# A minibinder for prefoldin subunit 6

A phenylalanine on an exposed β-strand marks this site on prefoldin subunit 6 from Chlamydomonadales. It offers a partner both an aromatic ring and backbone hydrogen bonding, while the neighboring helices mix aliphatic and charged side chains. The structures and binding effects described here, however reasonable they look, are computed and have not been measured.

Target sequence: MSEMESLRVSLNKEAEAYRVIQSEMTKLVTTRTRLQSQVNENEMVLEELNRLDDEASVFKMIGPALIKQDLVEAKSNVNKRIEYIKGEIDRLDKQLKGLESKSKDKENEVMKAQRKLQSLVQGS

Starting minibinder, 91 residues: SSPERLRQLTIRFLEEALKKVKDPEAKEIIREMIDALKKNDLNAFVELMKKAKRKGKLKEIERAAGMFVLVVEDKNGNPVFVMPVDDLPGE

Co-folded model of the target and the binder:
Amino acid sequence: MSEMESLRVSLNKEAEAYRVIQSEMTKLVTTRTRLQSQVNENEMVLEELNRLDDEASVFKMIGPALIKQDLVEAKSNVNKRIEYIKGEIDRLDKQLKGLESKSKDKENEVMKAQRKLQSLVQGS
Amino acid sequence: SSPERLRQLTIRFLEEALKKVKDPEAKEIIREMIDALKKNDLNAFVELMKKAKRKGKLKEIERAAGMFVLVVEDKNGNPVFVMPVDDLPGE
Repeated sequence: MSEMESLRVSLNKEAEAYRVIQSEMTKLVTTRTRLQSQVNENEMVLEELNRLDDEASVFKMIGPALIKQDLVEAKSNVNKRIEYIKGEIDRLDKQLKGLESKSKDKENEVMKAQRKLQSLVQGS
Repeated sequence: SSPERLRQLTIRFLEEALKKVKDPEAKEIIREMIDALKKNDLNAFVELMKKAKRKGKLKEIERAAGMFVLVVEDKNGNPVFVMPVDDLPGE
């Protein structure tokens, strides 16, 4: 009885920990998906900038007028945005890998507790 | 094509901005910008950007849209396409 109650408490604790990990992973995947979309959009911009010839000019609205942008600088700025976002994706991927490992550990603990509890029920 | 896809992306940013902006004058300018882009009327779009700047609304629009716009011109000074540049996340 006391051992069975202890296992039930432990099982509930581990199952709750598992659910919390899964919820956190879902949030990170959602963020990752948004960041990947931003990378794809900026890569489209960079691709178009790379197609421009010497006759094309790129402008940004600064003050009351469009001001010509240095094409090399514009490409560099877009590429820096891409690199920044890819760095954030890499950080999220490391976090997801860590959570995936924790999720596996909790799943194994839940399975162990379930088997042990079932053994006690059958033996009683 | 990329120019057409970038124009459509700019429209999507502006449509999101329309949901966020509360100032009636800024909302009307955004609607006109979207209409100009849907018609592929880049001269009208550039004039609307200038109007938004003169009215002090451009920064509000860019913030709400999460982007600013680069205008590409040919050798004769005619706008040929536009590109949205989104803000960096988490700055």

The binder's first strand pairs with the target strand that carries this phenylalanine, F59. Its second strand lies against target V45, E48, L49, L52 and R81, and its first helix meets target E41, M44 and E48. Each trial is made from and compared with the best design so far, called the incumbent.

Trial 1. The E73L mutation compromises predicted affinity for the target. Binder E73, on the first strand, makes a backbone hydrogen bond with target S57 and rests against F59. With leucine, no reliable bound arrangement emerges. Leucine has the same backbone groups, so the contacts leave the loss unexplained. The starting design stays.

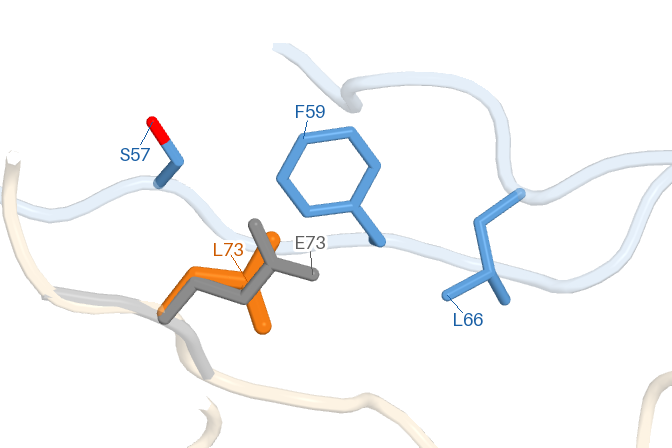
E73L beside target S57, F59 and L66, with the old side chain gray, the new one orange and target residues blue. In every panel, a dashed line is a polar contact in that particular model; only those that persist from model to model count as bonds in the text.

Trial 2. If M83S is made, the binder is expected to bind the target worse. Binder M83 extends from the second strand onto target V45, E48 and L49, whereas the serine variant cannot be placed with confidence. A short polar side chain probably leaves this largely hydrophobic patch uncovered. Methionine is retained.

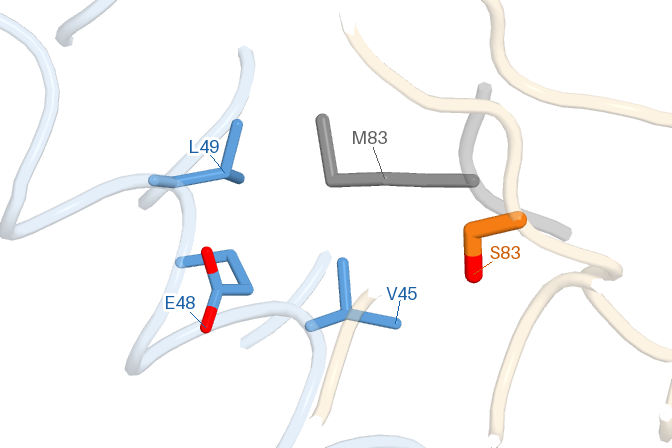
M83S with target V45, E48 and L49.

Trial 3. The predicted affinity class for F13K is improved. On the binder's first helix, F13 only grazes target E41, but lysine forms a salt bridge with it. Elsewhere, binder S2 gains a hydrogen bond to target E48, and binder M83 loses contact with that glutamate. Charge pairing is the likely benefit, and the variant becomes the incumbent.

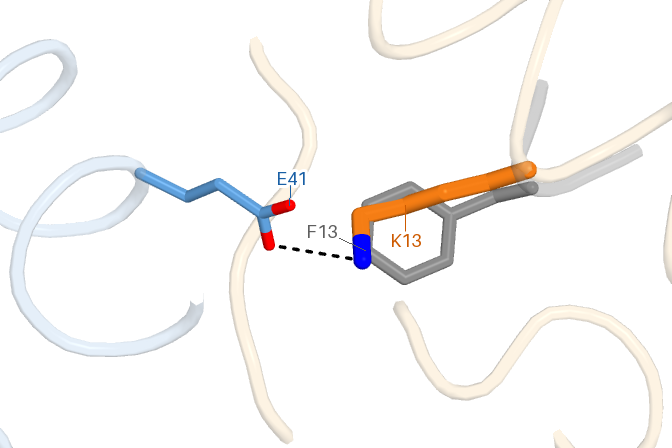
F13K with target E41.

Trial 4. The computed effect of L70I on binding is strongly negative. Binder L70, on the first strand, lies against target V58 and K60; its isomer yields no dependable model of the complex. Size and hydrophobicity hardly change, which suggests that branching at the β-carbon fits poorly here. Leucine stays.

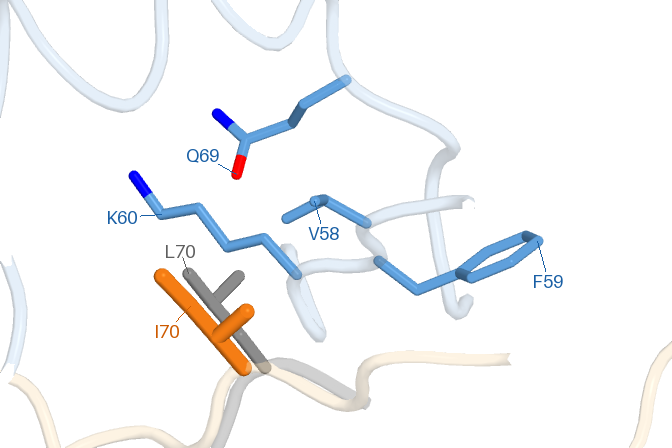
L70I with target V58, F59, K60 and Q69.

Trial 5. D86A in the binder is expected to raise affinity for the target greatly. In the incumbent, this second-strand aspartate makes a hydrogen bond with target N42 and a salt bridge with R81. Alanine bonds to both through its backbone, while binder M83, V85 and L88 gain contacts with target E48, V78 and I85, respectively. A small neutral residue may let the segment settle closer, and it removes a charge that lies near target E41 in the starting model. The mutation is carried forward.

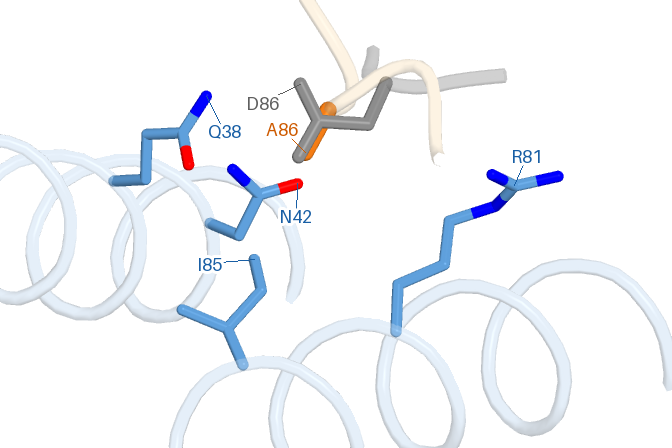
D86A with target Q38, N42, R81 and I85.

Trial 6. Together, the L9K and L88D mutations compromise predicted affinity. Position 9, on the binder's first helix, touches target E41 with either side chain, and lysine adds no salt bridge. In the binder's terminal loop, L88 covers target R81, Y84 and I85, whereas aspartate merely brushes R34, Q38 and R81. Lost hydrophobic contact is a plausible cause, though neither mutation is tested alone. Both are dropped.

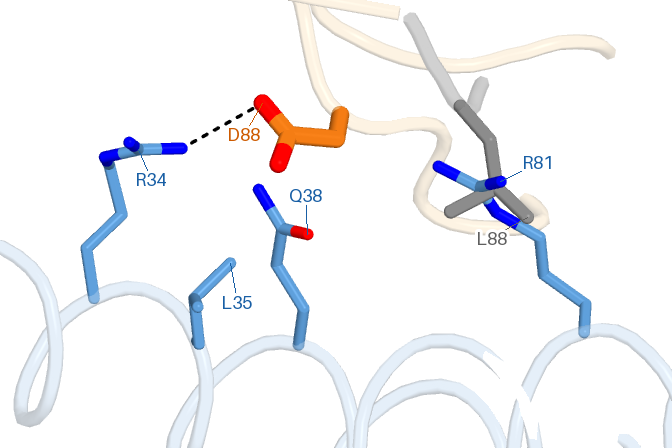
L88D with target R34, L35, Q38 and R81, the old binder superimposed on the new pose.

Trial 7. If L70M and V85L are made, the binder is predicted to bind far worse. Binder M70 gives up leucine's hold on target V58 and K60 and only skims V45 and F59. On the second strand, position 85 shifts from target V78 to R81, and binder F68 also loses target K60 and R81. Packing appears disturbed along both strands, but the blame cannot be divided. The incumbent stands.

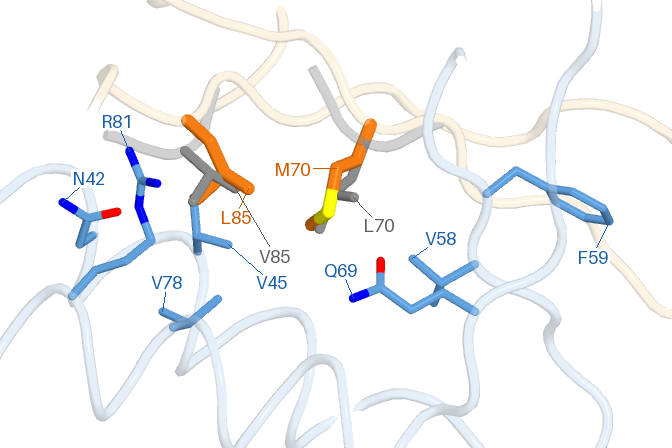
L70M and V85L with target residues including V45, V58, F59, V78 and R81.

Trial 8. For F68E with D87P, the modelled affinity class is severely compromised. Binder F68, on the first strand, leans on target K60 and R81, and glutamate trades this for a salt bridge with K60. Loop position 87 stays at the fringe of target R81, but binder A86 loses its backbone bonds to target N42 and R81. The missing ring, proline's constraint on the backbone, or both could be responsible. Neither mutation is kept.

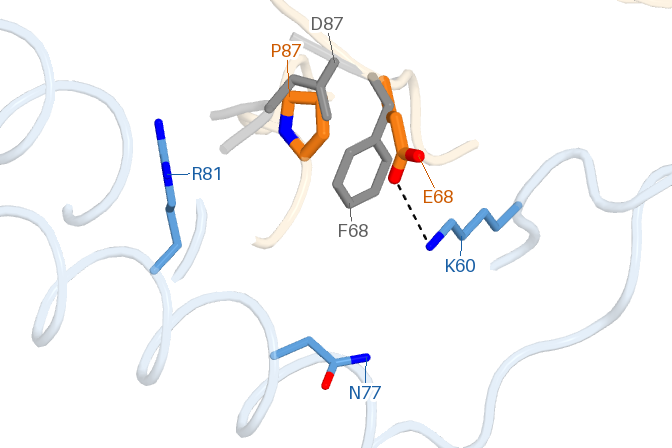
F68E and D87P with target K60, N77 and R81.

Trial 9. The predicted effect of K53G on binding is neutral. K53, on the binder's third helix, rests on target G63, while glycine makes only glancing contact with G63 and P64. This side chain seems to contribute little, and the incumbent is unchanged.

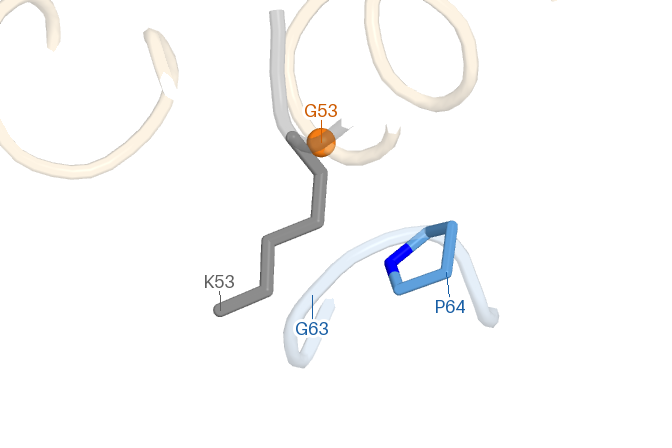
K53G with target G63 and P64.

Trial 10. V72M and E73T in the binder are expected to lower affinity sharply. Both first-strand positions keep their target partners, L52 for the former and S57 and F59 for the latter. However, binder K75 loses its backbone bond to target E55, and binder L88 leaves target I85. New contacts, including a salt bridge from binder D87 to target R81, do not compensate. The strand pairing may fray at its end, through either mutation or both. The pair is discarded.

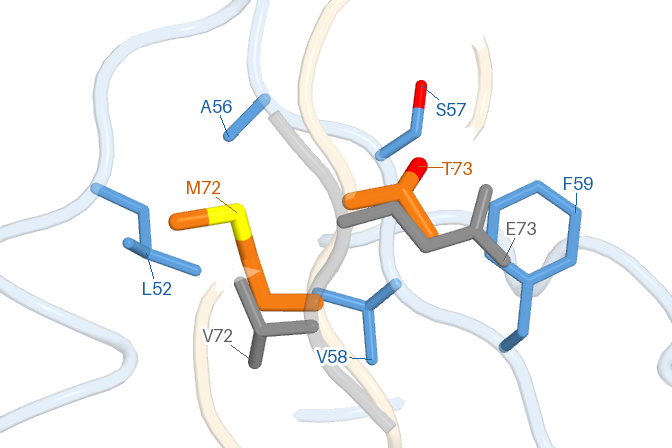
V72M and E73T with target L52, A56, S57, V58 and F59.

Trial 11. The F81M and D87L mutations jointly boost predicted affinity. On the second strand, binder F81 contacts target E48 and L52, and methionine keeps only E48. Binder L87 lightly touches target Q38 and R81. Nearby, binder A86 and P89 settle against target Q38 and Y84, respectively, although A86 loses its backbone bond to target R81. These mixed changes neither explain the gain clearly nor single out one mutation. Both enter the incumbent.

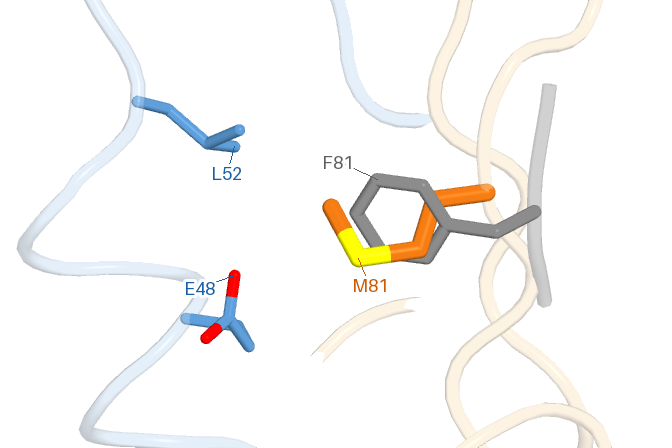
F81M with target E48 and L52.

Trial 12. If P89M is made, the binder is expected to bind about equally well. Binder P89, in the terminal loop, sits against target Y84, whereas methionine finds no lasting partner. That contact appears dispensable, but with nothing gained, proline stays.

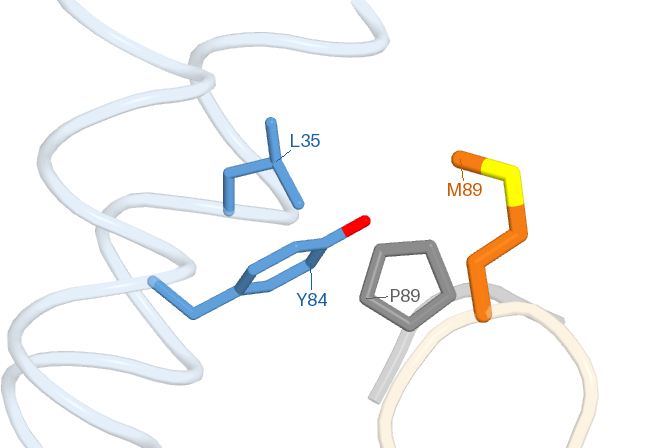
P89M with target L35 and Y84.

Trial 13. The computed affinity class for K50R with K53D is unaltered. On the binder's third helix, position 50 remains loosely associated with target M61 and L66, and position 53 still meets target G63 despite its reversed charge. This uncharged stretch of the target seems to have little electrostatic preference. Both lysines are retained.

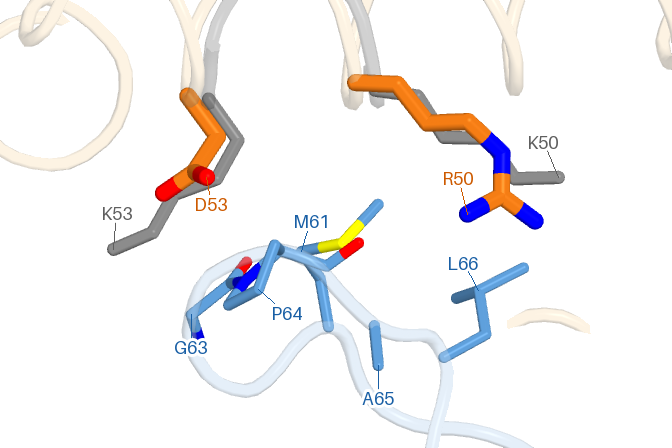
K50R and K53D with target M61, G63, P64, A65 and L66.

Trial 14. The modelled effect of L70F on binding is neutral. Binder F70 preserves leucine's contacts with target V58 and K60 and also reaches A74. Leucine and phenylalanine both branch at the γ-carbon, unlike isoleucine and methionine, so shape may matter more than volume here. The incumbent keeps leucine.

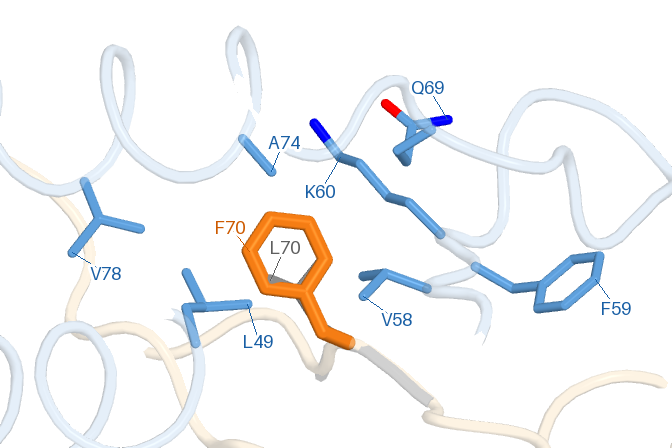
L70F with target residues including V58, F59, K60 and A74.

Trial 15. K75H in the binder is expected to leave affinity intact. In the loop after the first strand, histidine loses lysine's packing against target E55 but keeps the backbone hydrogen bond, probably the more important interaction. The mutation is not adopted.

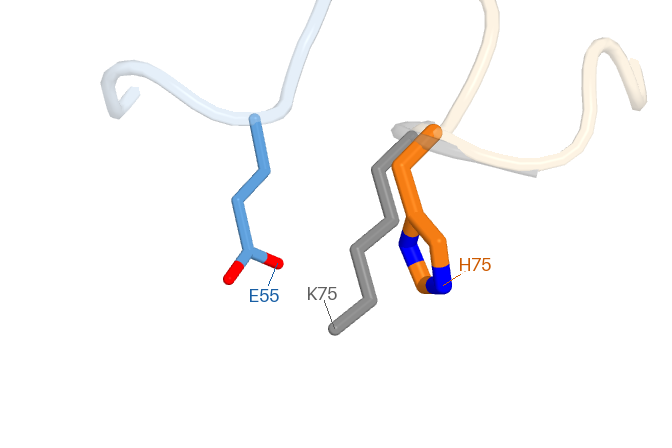
K75H with target E55.

Trial 16. The R5K mutation spares predicted affinity for the target. In the incumbent, R5 on the first helix scarcely reaches target M44, and lysine behaves alike, as suits a conservative exchange at the rim. Arginine remains.

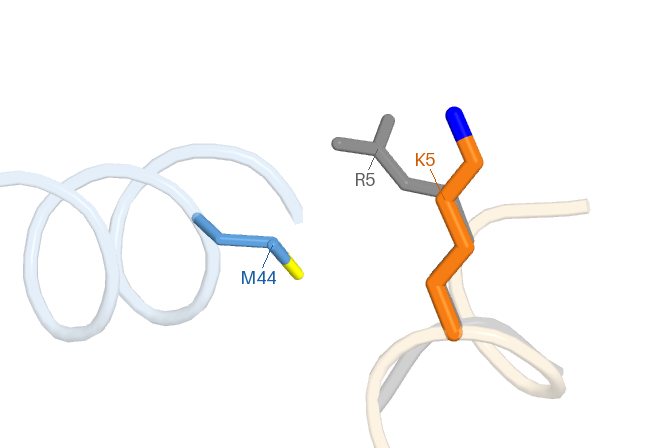
R5K with target M44.

The best design of the series carries F13K, F81M, D86A and D87L, and it is predicted to bind far better than the start, with a confidently modelled interface.

Final sequence: SSPERLRQLTIRKLEEALKKVKDPEAKEIIREMIDALKKNDLNAFVELMKKAKRKGKLKEIERAAGMFVLVVEDKNGNPVMVMPVALLPGE

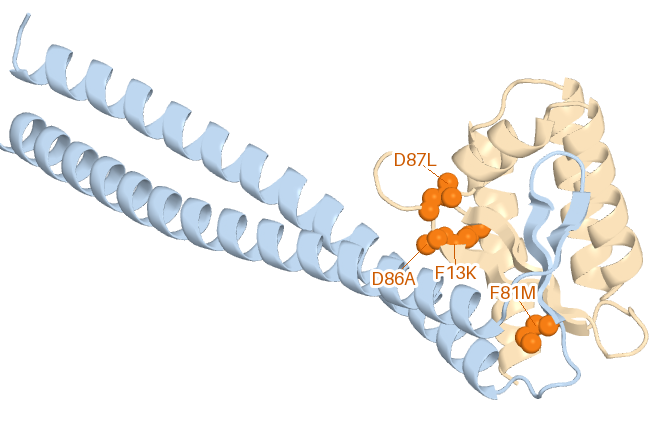
The final complex, with the target pale blue, the binder pale orange and side chains that differ from the start as orange spheres.

The predictions favor a binder whose positions 71, 73 and 75 pair through the backbone with target F59, S57 and E55, with valine at 72 and glutamate at 73. Around that pairing they favor hydrophobic cover: leucine or phenylalanine at binder position 70 against target V58 and K60, and methionine at 83 against target V45 and L49. They also prefer lysine at binder position 13, opposite target E41, and a small neutral alanine at 86. Paired mutations give less direct support to binder F68, V85 and L88, and to M81 with L87; the case for V72 is similarly indirect. The side chains at binder positions 5, 50, 53, 75 and 89 tolerate the changes tried.

The models disfavor isoleucine at binder position 70, leucine at 73, serine at 83 and aspartate at 86, and they suggest caution with acidic residues at 68 and 88. On this target, a salt bridge appears worthwhile only when the surrounding packing and backbone hydrogen bonds survive it.